# Antibody Fv variants against GreA

The target is transcription elongation factor GreA from Dehalococcoides mccartyi.

Target sequence: MVEKIPMTASGYKKLEDELSTLKVKRIDVIEEMRLAAMDKDMRENAPYHAAKEQRGQIEGRIKEIEHELKYADVSEYTDTNTSKVNMGSTVKLRDPKNGECCTYTLVSPKEIEPLKGKISASSPIGKAVFNRNKGEQIEIEVPSGTLQYIIEDISF

Starting Fv, with heavy (HC) and light (LC) chains each numbered sequentially: VH: EVQLVQSGAEVKKPGESLKISCKGSGYTFTTYWIGWVRQMPGKGLEWMGYIYPGDEDTYYSPSFQGQVTISADKSISTAYLQWSSLKASDTAMYYCAKQRYNNWPFDYWGQGTLVTVSS VL: DIVMTQSPDSLAVSLGERATINCKSSQSVLYSKNNKNHLAWYQQKPGQPPKLLIYWASYRESGVPDRFSGSGSGTDFTLTISSLQAEDVAVYYCQQYYSTPYTFGQGTKVEIK

This is the structural model for those sequences.
């Protein structure tokens, strides 16, 4: 059995929209290939070969998206009765030594944006906070030592 | 808006073949698993298997492997359940059902197709 | 295969009283990556297809009255109808969707006493 791919409902919708757009682009590129093939020798047909390469990229991305949607396991945190960190949660971490806070959102691998605080559940910080409650202290081992944080808030 | 419309009731004799259908509308047919559920008279629900119409990948419950064929025609947004040789024990209500997301419970159901197999 | 066992098989409850249905899975249905129990509850009335009531063990589907609630985690789950109404007479099924083959409990018939 292929491993499940955790994602948010927002991430799922994003992939679905991208897939719809790509299917339209594929139709256009196939027509470009057809028209280019009508007018020129195939060996000297730069427009045909450019369109063929573009089609390959589109087909590859379509297959990739269809695979991710096929095995997606959607995590939504709406009118939930749980307070634990999960996929789609935004966590505020406080350093107990100096009171400084940082904020991270757990997202699927396709949605990772570290500079915006969007991290995977498999990252060191993600692993440490996953399935934890507000108020819990967590420890993260890094080459420079042990980092300690308190889960200050969990939001969605 | 999401609808699953199944073919009508069938009365058959043992040994006959049968193909029943489920037409989906109001959603992207190719990116959602669509499954079949059997309910024998007076009995509970049994998941038979499902298909991903986009690539036609199909999973069967072990109890139904080799007993039925699940297929889809994505050009007309239709899934099928098919028997090559019906048995009296195939008498049941058959539902198609779709998940709102993949790895989700079945939140949309067809109206059911009653299949009666008797001599 | 994950075996789903419901209890009781049938239940008679007076109007306005609490009905409680239990469901036990042979293996945990909690997916650790998203911390969701992949457990659903369905209601089926005579001559109708099943209707989804509860997903992720405790989340009500849209349009389901708030007298229906789900609880439990891992292997032990409960559907509660806090104040039974006449329209709640039905057969109730739990289902795991954690792994294929998906499996249902045998069903619990709820009747008015």
């Amino acid at each position: 059995m292929v491993e499940k791919i955790p994602m948010t409902a927002s991430g799922y919708k994003k992939l679905e929209d991208e897939l719809s757009t790509l299917k339209v682009k594929r139709i256009d590129v196939i027509e470009e290939m057809r028209l280019a093939a009508m007018d020129k020798d195939m060996r000297e047909n730069a427009p045909y070969h450019a369109a063929k390469e573009q089609r390959g990229q589109i087909e590859g991305r379509i297959k990739e998206i269809e695979h991710e949607l096929k095995y997606a396991d959607v995590s939504e945190y709406t009118d939930t009765n749980t307070s634990k960190v999960n996929m789609g949660s935004t966590v505020k971490l406080r350093d107990p030594k100096n009171g400084e806070c940082c904020t991270y959102t757990l997202v699927s691998p396709k949605e990772i944006e570290p500079l915006k605080g969007k991290i995977s559940a498999s990252s060191p910080i993600g692993k440490a906070v996953f399935n934890r409650n507000k108020g819990e202290q967590i420890e993260i081992e890094v080459p420079s030592g042990t980092l300690q944080y308190i889960i200050e808030d969990i939001s969605f | 808006e999401v609808q699953l419309v199944q073919s009508g009731a069938e009365v058959k004799k043992p040994g006959e073949s049968l193909k029943i259908s489920c037409k989906g509308s109001g959603y992207t047919f190719t990116t959602y698993w669509i499954g079949w559920v059997r309910q024998m008279p007076g009995k509970g629900l049994e998941w038979m298997g499902y298909i991903y119409p986009g690539d036609e990948d199909t999973y069967y419950s072990p109890s139904f492997q080799g007993q039925v064929t699940i297929s889809a025609d994505k050009s007309i947004s239709t899934a099928y359940l098919q028997w090559s040789s019906l048995k009296a024990s195939d008498t049941a209500m058959y539902y198609c059902a779709k998940q709102r997301y993949n790895n989700w419970p079945f939140d949309y159901w067809g109206q059911g197709t009653l299949v009666t197999v008797s001599s | 295969d994950i075996v789903m066992t419901q209890s009781p098989d049938s239940l008679a409850v007076s109007l306005g009283e609490r009905a409680t249905i239990n469901c036990k899975s042979s293996q945990s249905v909690l997916y650790s990556k998203n911390n969701k129990n992949h457990l659903a509850w369905y209601q089926q009335k005579p001559g109708q297809p099943p209707k989804l009531l509860i997903y992720w063990a405790s989340y009500r589907e849209s349009g389901v009255p708030d007298r229906f609630s789900g609880s439990g985690s891992g292997t032990d789950f409960t559907l509660t109808i806090s104040s039974l109404q006449a329209e709640d007479v039905a057969v109730y099924y739990c289902q795991q969707y954690y792994s294929t083959p998906y499996t249902f409990g045998q069903g619990t018939k709820v009747e008015i006493k």

Every structure and every effect on binding described here is predicted by computation, not measured.

## HC CDR2 and the other contact loops

Trial 1 combines HC Y52H with HC Y101F and ranks about level with the starting design, which remains the current lead. HC His52 still lies against GreA Lys70 but lacks the tyrosine's hydrogen bond to the Glu66 backbone. HC Phe101 keeps the packing with GreA Tyr12 and Val74 and, as the pose shifts, also reaches Tyr77. Gains and losses may cancel.

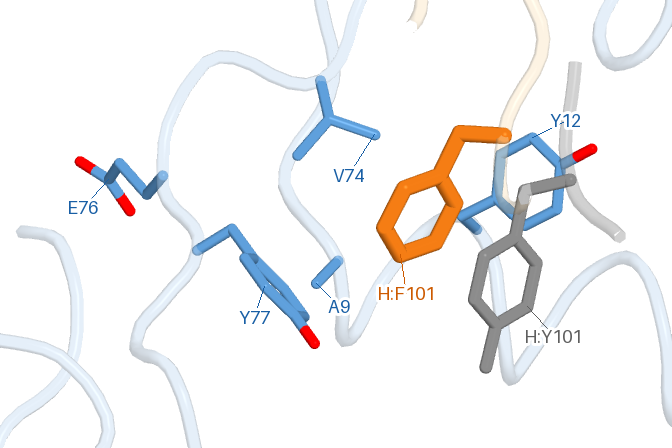
HC Y101F, with the old side chain gray, the new one orange, and GreA residues including Tyr12, Val74 and Tyr77 blue. The close-ups each come from a single predicted structure, whose polar contacts are dashed; some don't hold up in repeat predictions, and the text doesn't count them.

With HC Y52Q and LC K33I in trial 2, predicted affinity is far lower. The variant cannot be placed reliably, so its contacts are unknown. LC Lys33 only grazes GreA Pro6 and Phe130 in the current lead, which makes the loss of the HC ring beside GreA Lys70 the likelier cause, though neither replacement is tested alone.

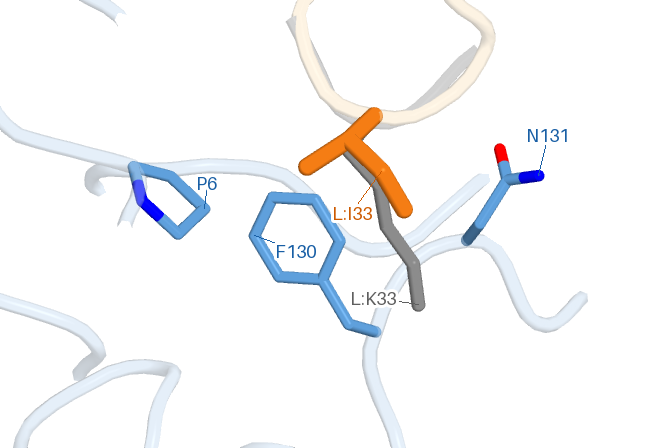
LC K33I near GreA Pro6, Phe130 and Asn131, with the old binder laid onto the new pose.

Trial 3, HC W33Q with LC Y31R, ranks lower. HC Trp33 both rests against GreA Lys70 and hydrogen-bonds to its backbone, whereas glutamine holds no lasting contact. LC Arg31 trades the tyrosine's packing against GreA Lys4 and Asp73 for a salt bridge to Asp73. That bridge and new packing by HC Thr28 and Thr31 apparently cannot make up for the lost aromatic contacts.

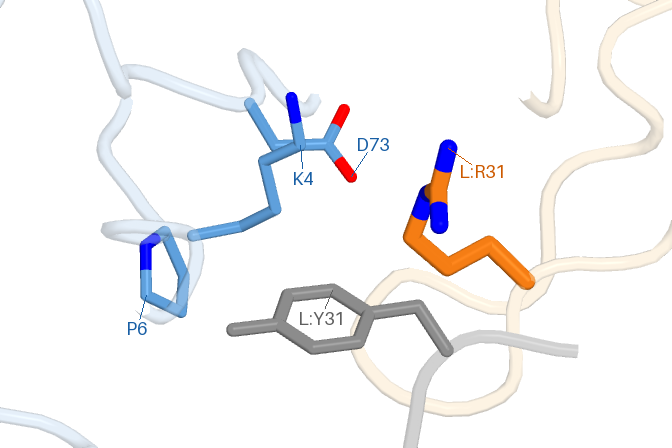
LC Y31R beside GreA Lys4, Pro6 and Asp73.

Trial 4 introduces HC Y52W and LC K33P, and predicted affinity is higher. HC Trp52 gives up the bond to the GreA Glu66 backbone but spreads its larger ring over Leu69 as well as Lys70. LC Pro33 hardly meets the target, although it could stiffen its loop. Elsewhere, HC Trp104 gains a hydrogen bond to the GreA Val74 backbone, while HC Asn102 and LC Tyr31 lose packing. Either replacement could be responsible, and both pass into the current lead.

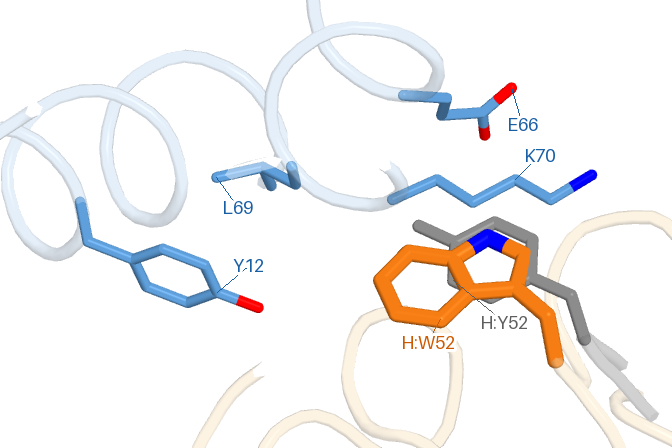
HC Y52W among GreA Tyr12, Glu66, Leu69 and Lys70.

HC D55Y, alone in trial 5, ranks far lower. The aspartate lies against GreA Lys70 and forms a salt bridge with it. Tyrosine instead hydrogen-bonds to GreA Glu66 and the Lys63 backbone, and HC Trp104 loses its backbone bond. Even with added LC contacts, these neutral interactions seem a poor substitute for the charge pair.

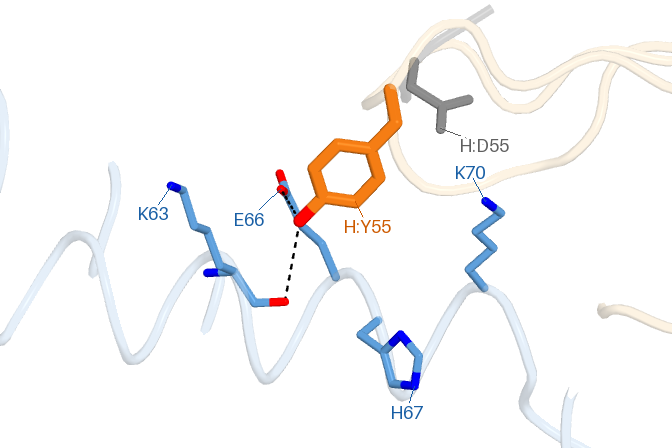
HC D55Y with GreA Lys63, Glu66, His67 and Lys70.

## LC CDR1 and HC CDR3

Trial 6 pairs LC N35Q with LC H38F and leaves predicted affinity essentially unchanged, so neither is kept. LC Asn35 only skims GreA Lys84 and Asn131, and glutamine finds no stable partner. LC His38, bonded to GreA Asp73 in the starting design, has no persistent contact in the current lead, and neither does phenylalanine. A shift in pose adds HC CDR3 contacts without evident benefit.

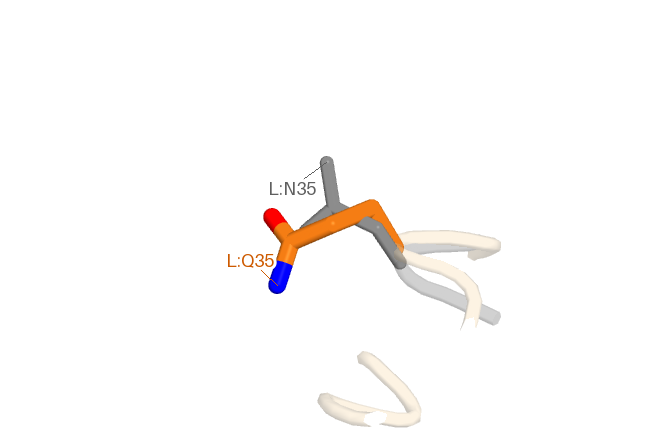
LC N35Q, with the old binder laid onto the new pose and no GreA residue close enough to draw.

In trial 7, HC N102S and LC H38Y together rank higher, and both join the current lead. HC Asn102 sits loosely by GreA Lys4 and Lys70 to Ala72, whereas the shorter serine hydrogen-bonds to the Lys70 backbone. LC Tyr38 just reaches GreA Lys4 and Asp73, and HC Thr31 gains packing against GreA Glu16. The closer fit seems to outweigh like charges brought together, HC Asp55 near GreA Glu66 and HC Lys74 near GreA Lys23.

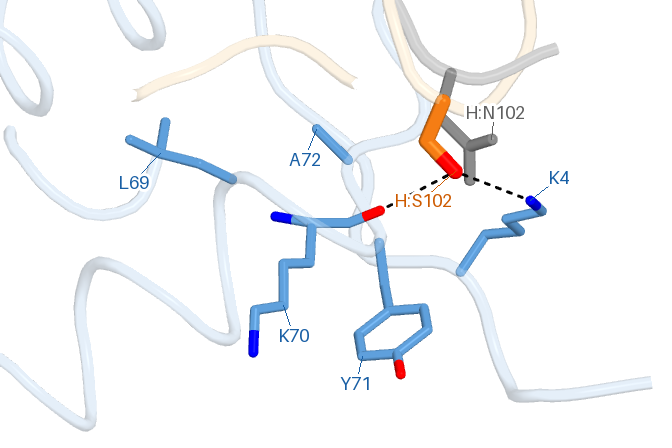
HC N102S beside GreA Lys4, Lys70, Tyr71 and Ala72.

Trial 8 makes the replacement HC S102D, and predicted affinity is far lower. No dependable pose emerges. Serine's hydroxyl can donate a hydrogen bond to a backbone carbonyl, which a charged aspartate cannot, and burying that charge may add a further cost.

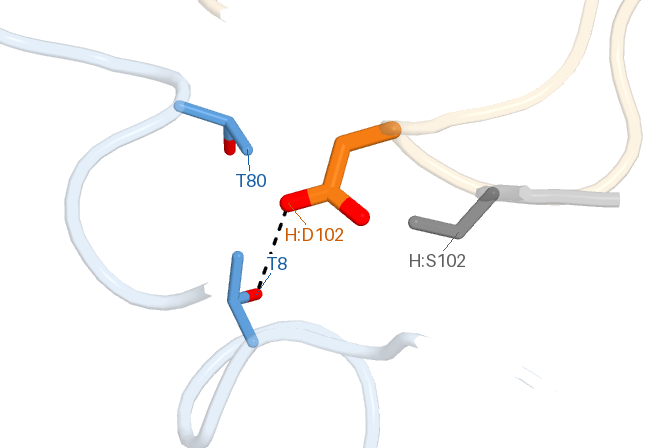
HC S102D near GreA Thr8 and Thr80, with the old binder superimposed on the new pose.

## The CDR1 loops and LC CDR3

With HC W33F, trial 9 ranks far lower. Phenylalanine is aromatic but smaller than tryptophan, and it lacks the ring NH that can bond to the GreA Lys70 backbone. The new pose is uncertain, but this result and trial 3 suggest that the position needs a broad ring and a donor together.

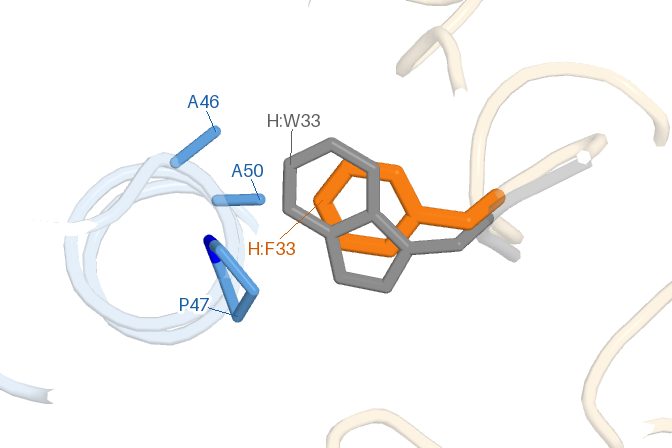
HC W33F near GreA Ala46, Pro47 and Ala50, with the old binder laid onto the new pose.

Trial 10 combines LC P33A and LC Y38H, giving lower predicted affinity. In the current lead, LC Pro33 brushes GreA Phe130 and Asn131, and LC Tyr38 lightly meets GreA Lys4 and Asp73. The variant docks differently, with LC Ala33 against GreA His67 and LC His38 bonded to GreA Glu64. These contacts belong to another arrangement, so they do not simply add to the existing interface.

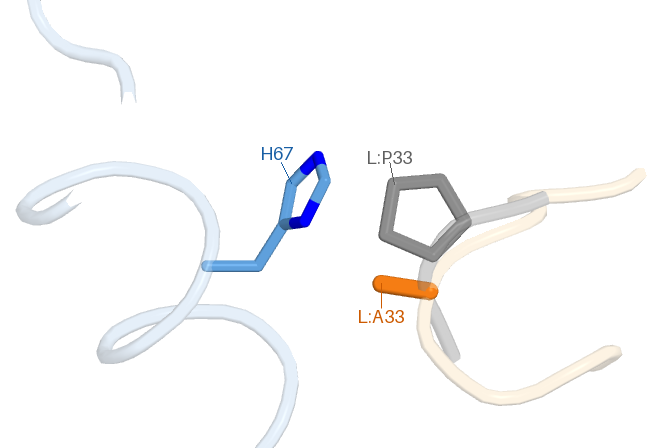
LC P33A beside GreA His67, with the old binder overlaid on the new pose.

When trial 11 pairs LC Y38H with LC Y98N, the design ranks far lower. It gives up the LC Tyr98 ring, which lies against GreA Met1, along with the tyrosine near GreA Lys4. Lost aromatic cover near the target's N-terminus is a plausible cause, but there is no trustworthy pose to confirm it.

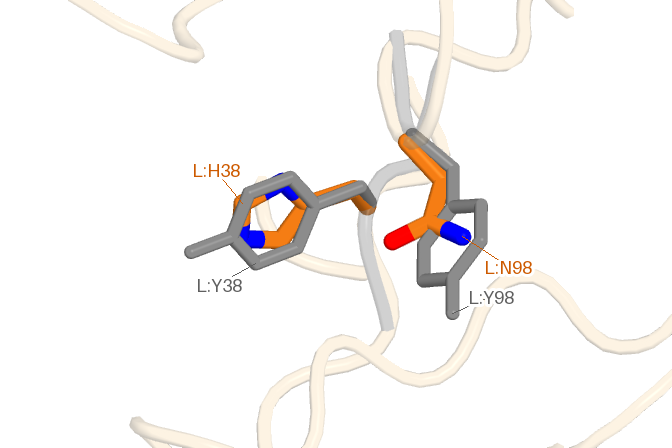
LC Y38H and LC Y98N, with the old binder laid onto the new pose and no GreA residue near enough to show.

## Around GreA Val74 and Lys4

Trial 12 tests HC W104R alone; predicted affinity is higher, and the variant becomes the current lead. The hydrogen bond to the GreA Val74 backbone survives, the tryptophan's packing against GreA Glu76 goes, and LC Tyr38 now settles against GreA Lys4. A positive charge may suit this acidic stretch of the target, but no salt bridge appears, so the contacts explain the gain only in part.

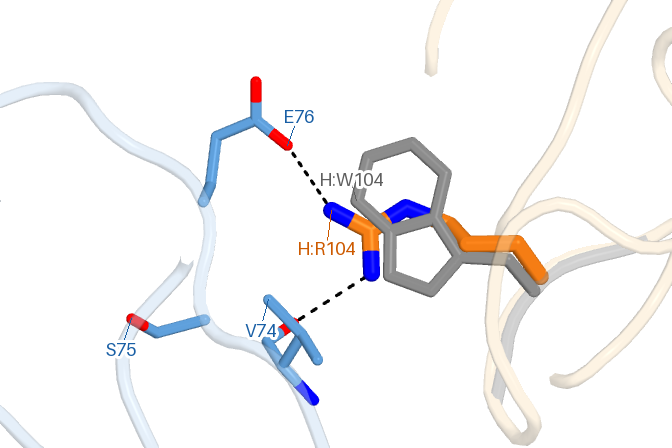
HC W104R alongside GreA Val74, Ser75 and Glu76.

HC Y101M and HC S102D, in trial 13, rank far lower. In the current lead, HC Tyr101 lies against GreA Tyr12 and Val74, while HC Ser102 now bonds to GreA Lys4 and touches Tyr71. The variant has no reliable placement. Aspartate alone is very costly in trial 8, so methionine's share cannot be judged.

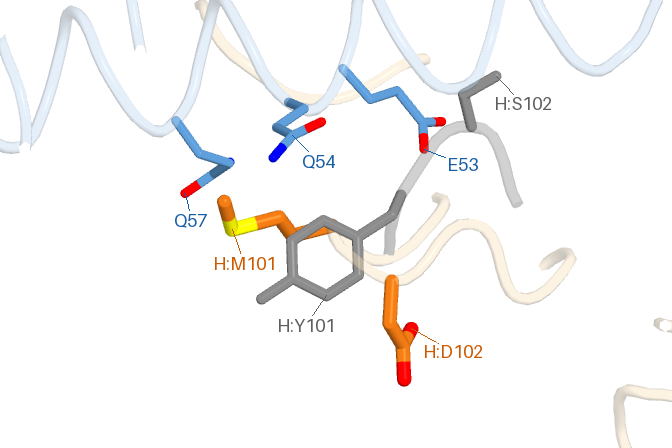
HC Y101M and HC S102D near GreA Glu53, Gln54 and Gln57, with the old binder laid onto the new pose.

Trial 14 makes LC Y38H by itself, and predicted affinity is far lower. The tyrosine's packing against GreA Lys4 disappears, histidine keeps no regular contact, and the Fv adopts another pose. This isolates the value of LC Tyr38 in the current lead, where its longer reach probably helps hold the orientation.

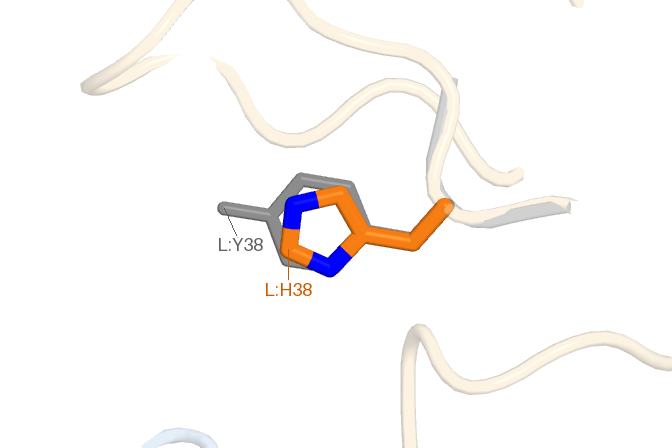
LC Y38H, with the old binder overlaid on the new pose and no GreA residue within drawing range.

## The whole interface

The best design comes from trial 12. It carries HC Y52W, N102S and W104R with LC K33P and H38Y, ranks far higher than the start, and has a confidently predicted interface.

Final sequence: VH: EVQLVQSGAEVKKPGESLKISCKGSGYTFTTYWIGWVRQMPGKGLEWMGYIWPGDEDTYYSPSFQGQVTISADKSISTAYLQWSSLKASDTAMYYCAKQRYSNRPFDYWGQGTLVTVSS VL: DIVMTQSPDSLAVSLGERATINCKSSQSVLYSPNNKNYLAWYQQKPGQPPKLLIYWASYRESGVPDRFSGSGSGTDFTLTISSLQAEDVAVYYCQQYYSTPYTFGQGTKVEIK

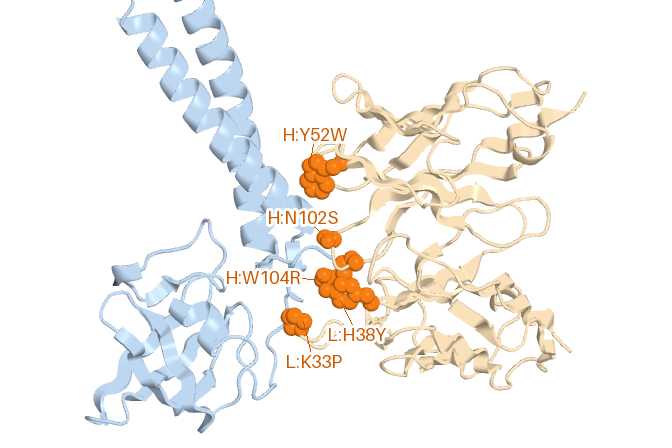
The final complex, with GreA pale blue, the Fv pale orange, and side chains that differ from the start as orange spheres.

The predictions favor surrounding GreA Lys70 with broad rings and negative charge: tryptophans at HC 33 and 52, and aspartates at HC 55 and 57 to pair with its amine. GreA Tyr12 and Glu16 are met by HC Thr31 and Tyr32. An aromatic ring at HC 101 spans GreA Tyr12 and Val74, and phenylalanine appears tolerable there.

Along GreA Tyr71 to Val74, the favored design offers hydrogen bonds and close fit through a small, neutral serine at HC 102, asparagines at HC 103 and LC 34, and arginine in preference to tryptophan at HC 104. Tyrosines at LC 31, 38 and 98 cover GreA Lys4 and Met1.

The predictions argue most clearly against phenylalanine at HC 33, tyrosine at HC 55, aspartate at HC 102 and a return to histidine at LC 38. Removing the rings at HC 52, LC 31 or LC 98 also looks unfavorable, though that evidence comes only from paired replacements.